A loop tyrosine, next to a pair of aspartates, marks this site on a bacterial DUF1653 domain-containing protein.

The target sequence: MTEPTPAPATPPAPPEPGIYRHFKGALYEVVGTGRHSETEEPLVFYRKLYDDYSFWVRPLADFVAHVTRGEHDGPRFTRLH

The starting binder, an antibody Fv: VH: QVQLVQSGAEVKKPGSSVKVSCKASGGIFRYLQLSWVRQAPGQGLEWMGWIHPLARLENYAQKFQGRVIITADESSNTAYMELNSLKSEDTAVYYCAKRGALSTSYSSTQGPENLDIWGQGTMVTVSS VL: DIVLTQTPLSLPVSLGDQASISCRSSQSVVYEDGYNALHWYLQKPGQSPKLLIYKASNRASGVPDRFSGSGSGTDFTLKISRVEAEDLGVYFCSQDVLFTPITFGAGTKLELK

Backbone model:
Amino acid sequence: MTEPTPAPATPPAPPEPGIYRHFKGALYEVVGTGRHSETEEPLVFYRKLYDDYSFWVRPLADFVAHVTRGEHDGPRFTRLH
Amino acid sequence: QVQLVQSGAEVKKPGSSVKVSCKASGGIFRYLQLSWVRQAPGQGLEWMGWIHPLARLENYAQKFQGRVIITADESSNTAYMELNSLKSEDTAVYYCAKRGALSTSYSSTQGPENLDIWGQGTMVTVSS
Amino acid sequence: DIVLTQTPLSLPVSLGDQASISCRSSQSVVYEDGYNALHWYLQKPGQSPKLLIYKASNRASGVPDRFSGSGSGTDFTLKISRVEAEDLGVYFCSQDVLFTPITFGAGTKLELK
């Protein structure tokens, strides 16, 4: 006799490629998404649009997270186009 | 190294418009965040707005909101500043300037940093 | 808007003097990681402004080490340890804090006595 496991919460949709603003105001370009080759963790690939224009990677759940910090209460990153 | 070359001096009548160009070379144009700053004769510097071509974003100083239009043409590597409804107090030298990207030894510091490369300036004279 | 107040507005000097220019902001320009969105420019007569100091204390490329910047938060200082003739002109501080318009101080004219 197997007890039903609760369905996992719907995973967040991957962010669309495009231009994003971090809640502190800095601009980024989301290039795409992928999975870590060993852990399969979904990751967001993005680039700084300031300073050295370097490429960065962040877990998808963290990228799309809601943040409460100071007077900001909303998405960590907001898509502009 | 990035260079910014602006269009030549202009003489305008009150009520007309001016469009100053700023041609960039030596970098990847769409990555350049470009500001426009003016200086009336004998006066200080006054920021007018910026454009980030890749992000397709503009920001304008409130004083100029509704009168200034900043655009970019990636095919010609040229930014433009158009100022409408000109008045005699708009007589000034108009500069374009690039936001810096100063070091590959990057710390955790983020965001806009400075105006590290300036164009030569464009004198706009508004007189009857 | 963040207002930048420079003092003095005019600074007469002799060559070889030490010079000190102050910039005070109406609100903090420092971020949580110590980044100061405060910069210094020199405009020589008939020329475009040129960046001297960025992020309060970092010299731009080609700027001599007789120029130094210091301060944090709301109070900033530019120092010239030994003024040379090529240092004469108008010095501006500027801030570019995110979500605010870029603003400049009124300028400090460094001139010979």

Every structure and binding effect here is predicted by computer rather than measured. Binder residues carry H: (heavy chain) or L: (light chain), target residues have no prefix, and numbering is sequential along each chain. Each design is made from and compared with the incumbent, the best so far.

Q: H:R56 touches H81, and L:L98 rests on G25. Is binding lost with H:R56K plus L:L98Y?

A: No, it is predicted to hold, and the incumbent stays. The lysine keeps a backbone hydrogen bond to H81 but not the packing. The tyrosine adds contact with K24, which loses its salt bridge to L:E32, so gains and losses may cancel.

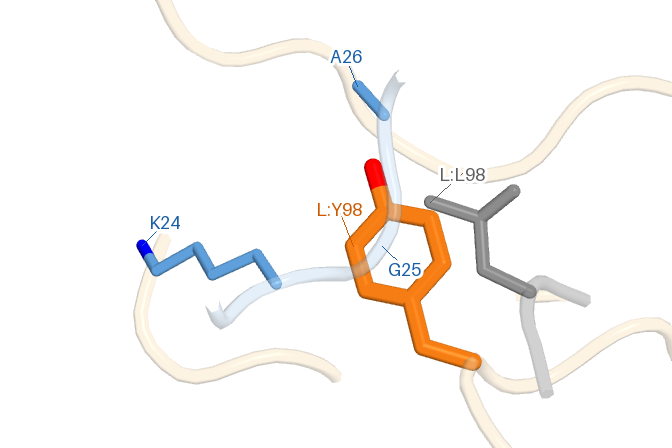
L:L98Y beside K24, G25 and A26, with the old side chain gray, the new one orange and target residues blue. The close-ups each come from a single predicted structure, whose polar contacts are dashed; a bond that most other predictions lack is treated as absent in the text.

Q: H:Q110, in CDR-H3, grazes Y28, K48 and Y50. Is H:Q110S enhancing, neutral or detrimental?

A: Neutral in the prediction, so it is set aside. Serine only brushes D51, trading one marginal contact for another.

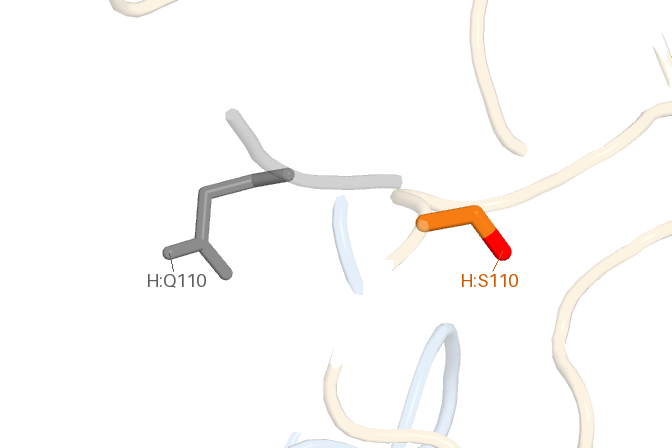
H:Q110S, with the old binder laid onto the new pose.

Q: H:Y31 engages R47 and Y53, H:R99 meets Y50, L:E32 pairs with K24 and R69, and L:L98 covers G25. Are H:Y31A, H:R99V, L:E32Y and L:L98D worth making together?

A: Probably not; binding is predicted to fall. The variant cannot be placed reliably on the target, so its contacts are unknown. Removing several interacting side chains at once is a plausible cause.

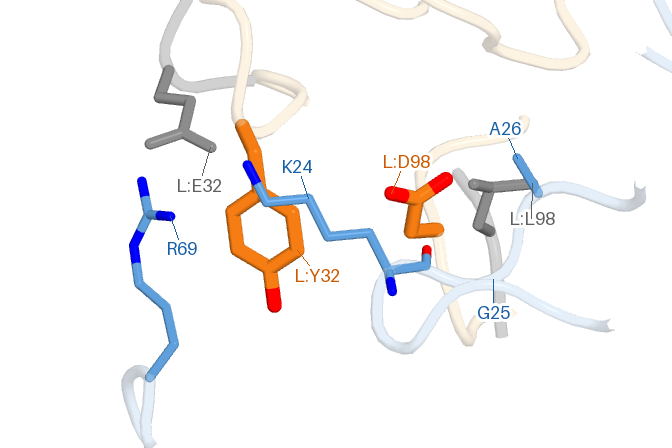
L:E32Y and L:L98D near K24, G25 and R69, with the variant laid onto the earlier pose.

Q: H:Y31, in CDR-H1, lies against R47 and Y53 and hydrogen-bonds to both. Does H:Y31R favour or disfavour binding?

A: It strongly favours predicted binding and gives a new incumbent. Arginine keeps the Y53 contacts, while H:H52 gains packing and a hydrogen bond there and H:Q110 meets A26. Its positive charge near R47 should be a cost, so the benefit may come from those adjustments elsewhere.

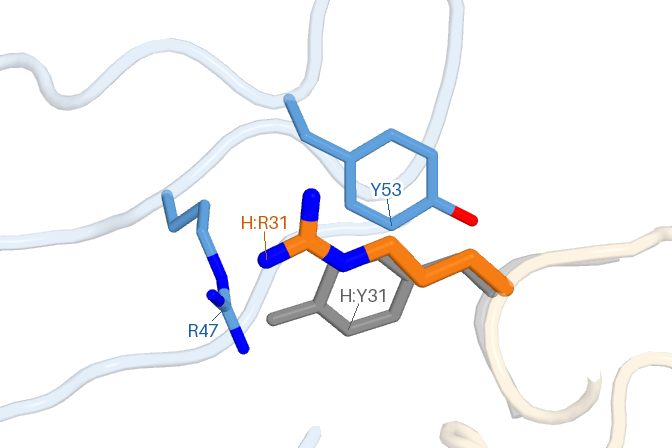
H:Y31R beside R47 and Y53.

Q: H:L54, in CDR-H2, sits against L49 and Y53. Is binding lost with H:L54Y?

A: No, a gain is predicted, and the substitution is kept. Tyrosine retains that packing, extends it to E29, and hydrogen-bonds to E29 and R47. A ring tipped with a hydroxyl seems to suit this oily patch with its charged rim, outweighing backbone bonds lost at H81 and K48.

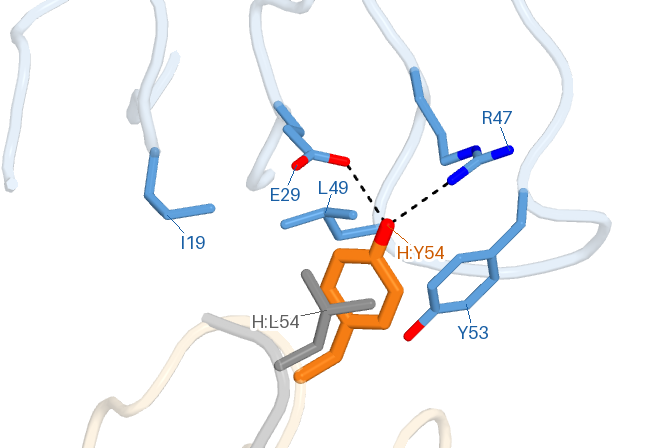
H:L54Y among I19, E29, R47, L49 and Y53.

Q: H:T104, in CDR-H3, skims Y50. How would you classify H:T104Q?

A: As neutral for computed affinity, leaving the incumbent in place. Glutamine hardly reaches D51, and a new contact between L:D33 and K24 brings no evident benefit.

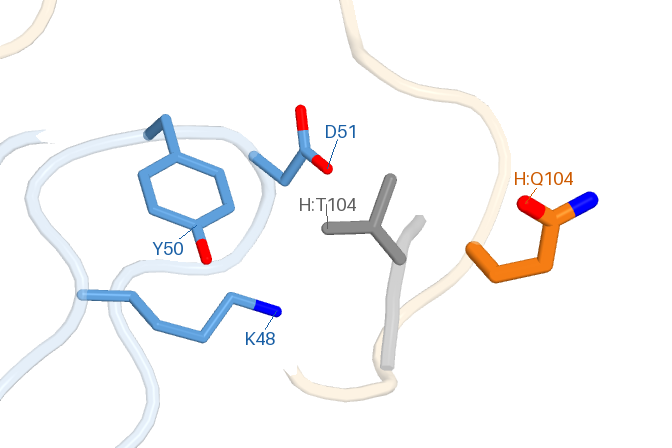
H:T104Q near K48, Y50 and D51.

Q: H:Y54 bonds to E29 and R47, H:A101 grazes D51, H:L102 has a backbone bond to D51, and H:T109 brushes H22, K24 and Y28. Is combining H:Y54S, H:A101T, H:L102F and H:T109V worth it?

A: Probably not; predicted binding drops sharply. Valine settles against K24 and A26, but serine loses the tyrosine's hydrogen bonds, and H:T101 and H:F102 only skim D51. The H:H52 bond to Y53 and the L:E32 salt bridge to R69 also go. Losing the tyrosine is a likely contributor, though it is not isolated.

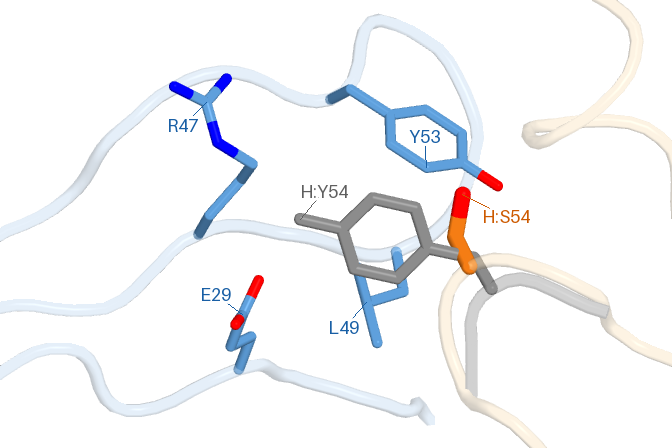
H:Y54S facing E29, R47, L49 and Y53.

Q: H:R56 leans on H81, and L:F99, in CDR-L3, on R21. Does H:R56K with L:F99Y favour or disfavour binding?

A: It does neither in the model, and neither is kept. Lysine scarcely meets H81, suggesting that this packing matters little, while tyrosine lies on R21 as phenylalanine does.

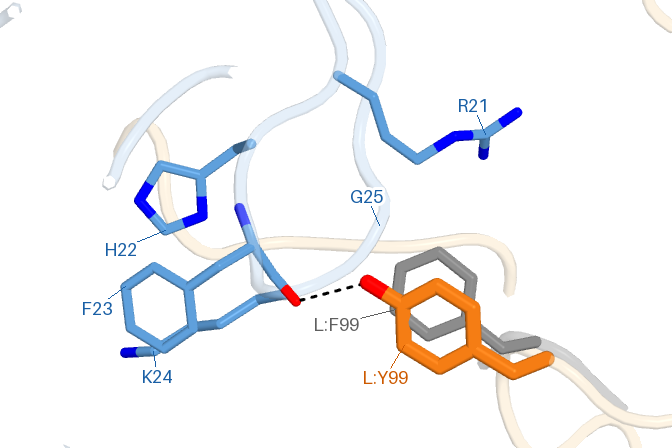
L:F99Y alongside the target stretch from R21 to G25.

Q: H:S107 and H:S108, in CDR-H3, make no lasting target contact. Is binding lost with H:S107P plus H:S108D?

A: No, computed binding improves, and this becomes the incumbent. Proline nestles against Y28, Y46 and W56, aspartate forms a salt bridge with R58, and backbone bonds appear to Y28 and K24. Proline's ring suits aromatic surfaces and may steady the loop, but either substitution could supply the gain.

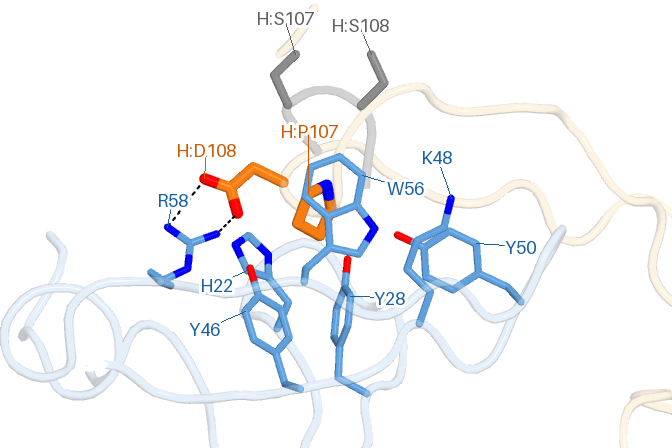
H:S107P and H:S108D near Y28, Y46, W56 and R58, with the old binder laid onto the new pose.

Q: H:L57, in CDR-H2, touches L27, L80 and H81. Is H:L57V enhancing, neutral or detrimental?

A: Neutral, by prediction, so leucine stays. The shorter valine lets go of H81 but still reaches L27 and L80, which may be the hydrophobic contact that counts.

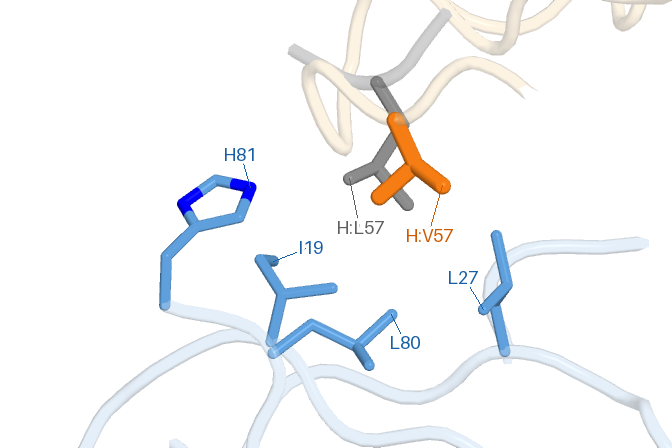
H:L57V beside I19, L27, L80 and H81.

Q: H:Y54 bonds to E29 and R47, H:R99 grazes Y50, H:Y106 lies on W56, and L:D33 pairs with K24. Would H:Y54V, H:R99N, H:Y106F and L:D33L pay off together?

A: Probably not; a large loss is predicted. Valine holds only L49, phenylalanine leaves W56, and asparagine and leucine find no stable partner. L:E32 takes over the K24 salt bridge, but several hydrogen bonds disappear. Shrinking H:Y54 is again a suspect, though the blame cannot be divided.

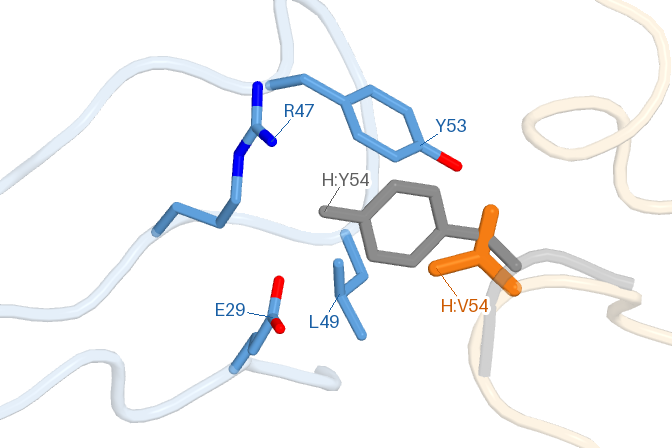
H:Y54V facing E29, R47, L49 and Y53.

Q: In CDR-H3, H:Y106 rests on W56, while H:S103 skims D51, H:T109 skims A26 and Y28, and H:Q110 skims K24. Do H:S103D, H:Y106K, H:T109V and H:Q110W together favour or disfavour binding?

A: They favour it in the model, and all are carried forward. Aspartate gains a backbone bond to D51, lysine keeps the W56 contact, valine stays peripheral, and tryptophan lies against K24. H:D108 adds a backbone bond to Y28. Pairing lysines with tryptophan rings may help, although no single substitution can be credited.

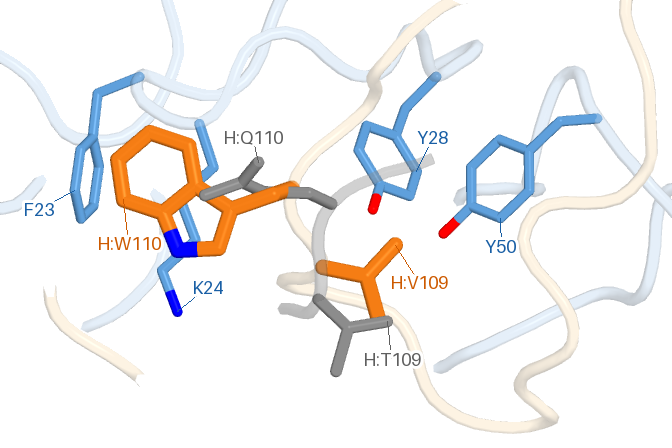
H:Q110W and H:T109V near F23, K24, Y28 and Y50.

Q: H:A55, in CDR-H2, has a backbone hydrogen bond to H81. Is binding lost with H:A55P?

A: Yes, predicted binding declines steeply, so alanine stays. Proline reaches I19 and L49, but the H81 bond vanishes, H:Y54 loses E29, and H:H52 leaves L27. With its constrained backbone and no amide hydrogen, proline probably distorts this loop.

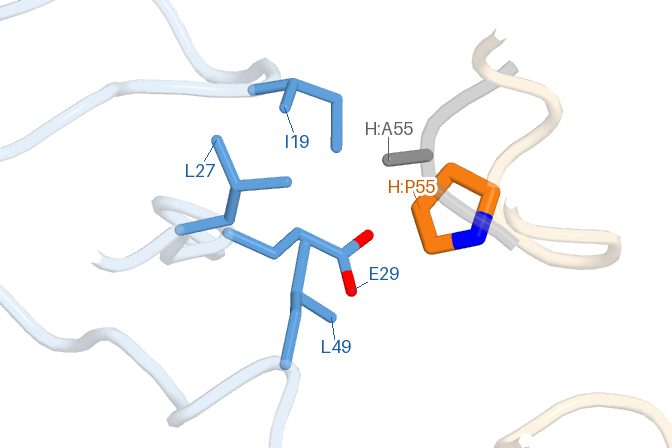
H:A55P among I19, L27, E29 and L49.

Q: L:L98, in CDR-L3, covers K24 and G25. How would you classify L:L98V?

A: As neutral for expected affinity, and it is not adopted. Valine covers the same residues, and L:F99 picks up F23. Side-chain size seems to matter little here.

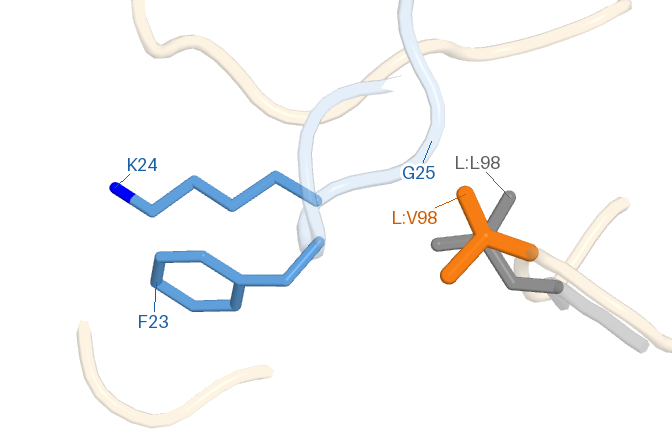
L:L98V beside F23, K24 and G25.

Q: H:G111, in CDR-H3, lightly touches K24 and A26. Is H:G111L worth it?

A: Not for binding; no change is expected, so glycine stays. Leucine contacts G25 and A26 and bonds to K24 backbone to backbone. H:T104 loses its backbone bond to K48, possibly offsetting this.

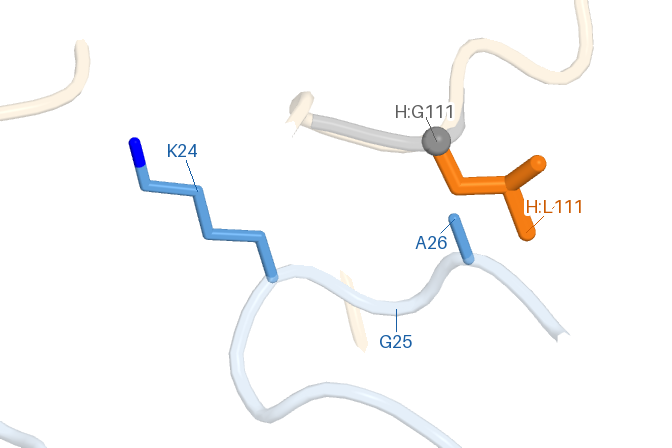
H:G111L beside K24, G25 and A26.

Q: L:V30, in CDR-L1, has no persistent contact with the target. Does L:V30L favour or disfavour binding?

A: Neither, according to the prediction, and the incumbent stands. Leucine also finds no partner, which probably explains the indifference.

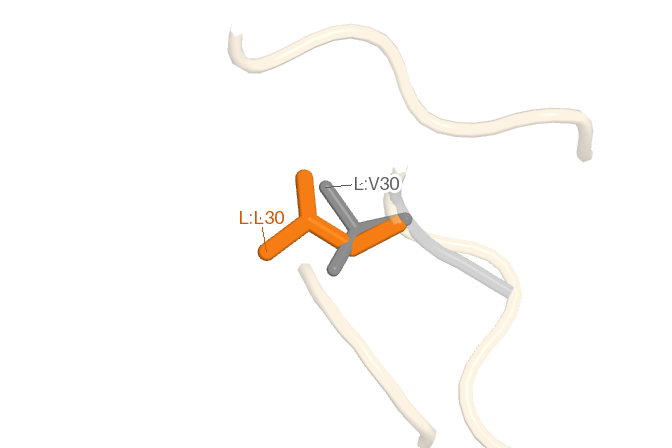
L:V30L, with no target residue near enough to draw.

Q: H:G100 brushes D51, and H:G111 brushes K24 and A26. Is binding lost with H:G100F plus H:G111L?

A: No, modelled binding is preserved, and the incumbent is unchanged. Phenylalanine still only grazes D51, while leucine meets A26 and Y50 and the H:T104 bond to K48 is again lost. The extra bulk seems merely to exchange contacts.

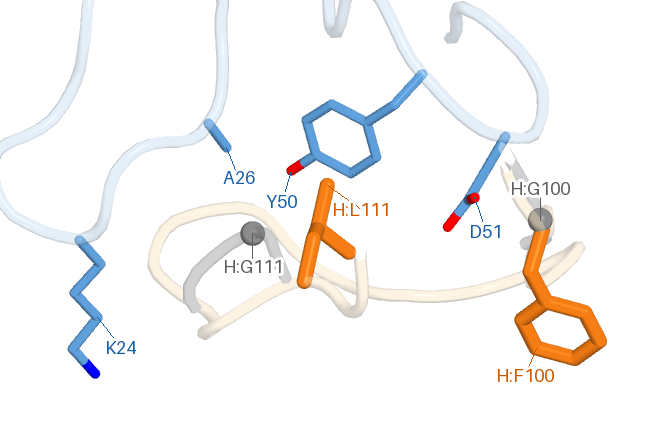
H:G100F and H:G111L near K24, A26, Y50 and D51.

The best design overall carries H:Y31R, H:L54Y, H:S103D, H:Y106K, H:S107P, H:S108D, H:T109V and H:Q110W. It is predicted to bind far better than the start, with a confidently modelled interface.

Its sequence: VH: QVQLVQSGAEVKKPGSSVKVSCKASGGIFRRLQLSWVRQAPGQGLEWMGWIHPYARLENYAQKFQGRVIITADESSNTAYMELNSLKSEDTAVYYCAKRGALDTSKPDVWGPENLDIWGQGTMVTVSS VL: DIVLTQTPLSLPVSLGDQASISCRSSQSVVYEDGYNALHWYLQKPGQSPKLLIYKASNRASGVPDRFSGSGSGTDFTLKISRVEAEDLGVYFCSQDVLFTPITFGAGTKLELK

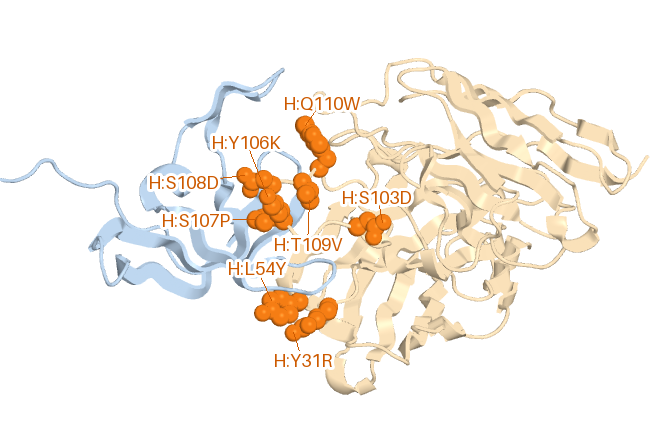
The final complex, with the target pale blue, the binder pale orange and side chains that differ from the start as orange spheres.

The predictions favour an interface carried mainly by the heavy chain. The clearest preferences are arginine at H:31, against Y53, and tyrosine at H:54, covering L49 and Y53 while bonding to E29 and R47. Nearby, H:H52 bonds to L49 and Y53, H:A55 holds H81, and either leucine or valine at H:57 serves L27 and L80.

In CDR-H3, the support comes from groups of substitutions. They favour proline at H:107 against Y28, Y46 and W56, an acid at H:108 facing R58, and a set that includes H:D103 at D51, H:K106 on W56 and H:W110 on K24. The light chain offers L:D33 to K24 and tolerates modest changes at L:98 and L:99.

The predictions argue against proline at H:55, combinations that shrink H:Y54, and removing several established contacts at once. They show no reward for simply adding bulk at H:100, H:111 or L:30.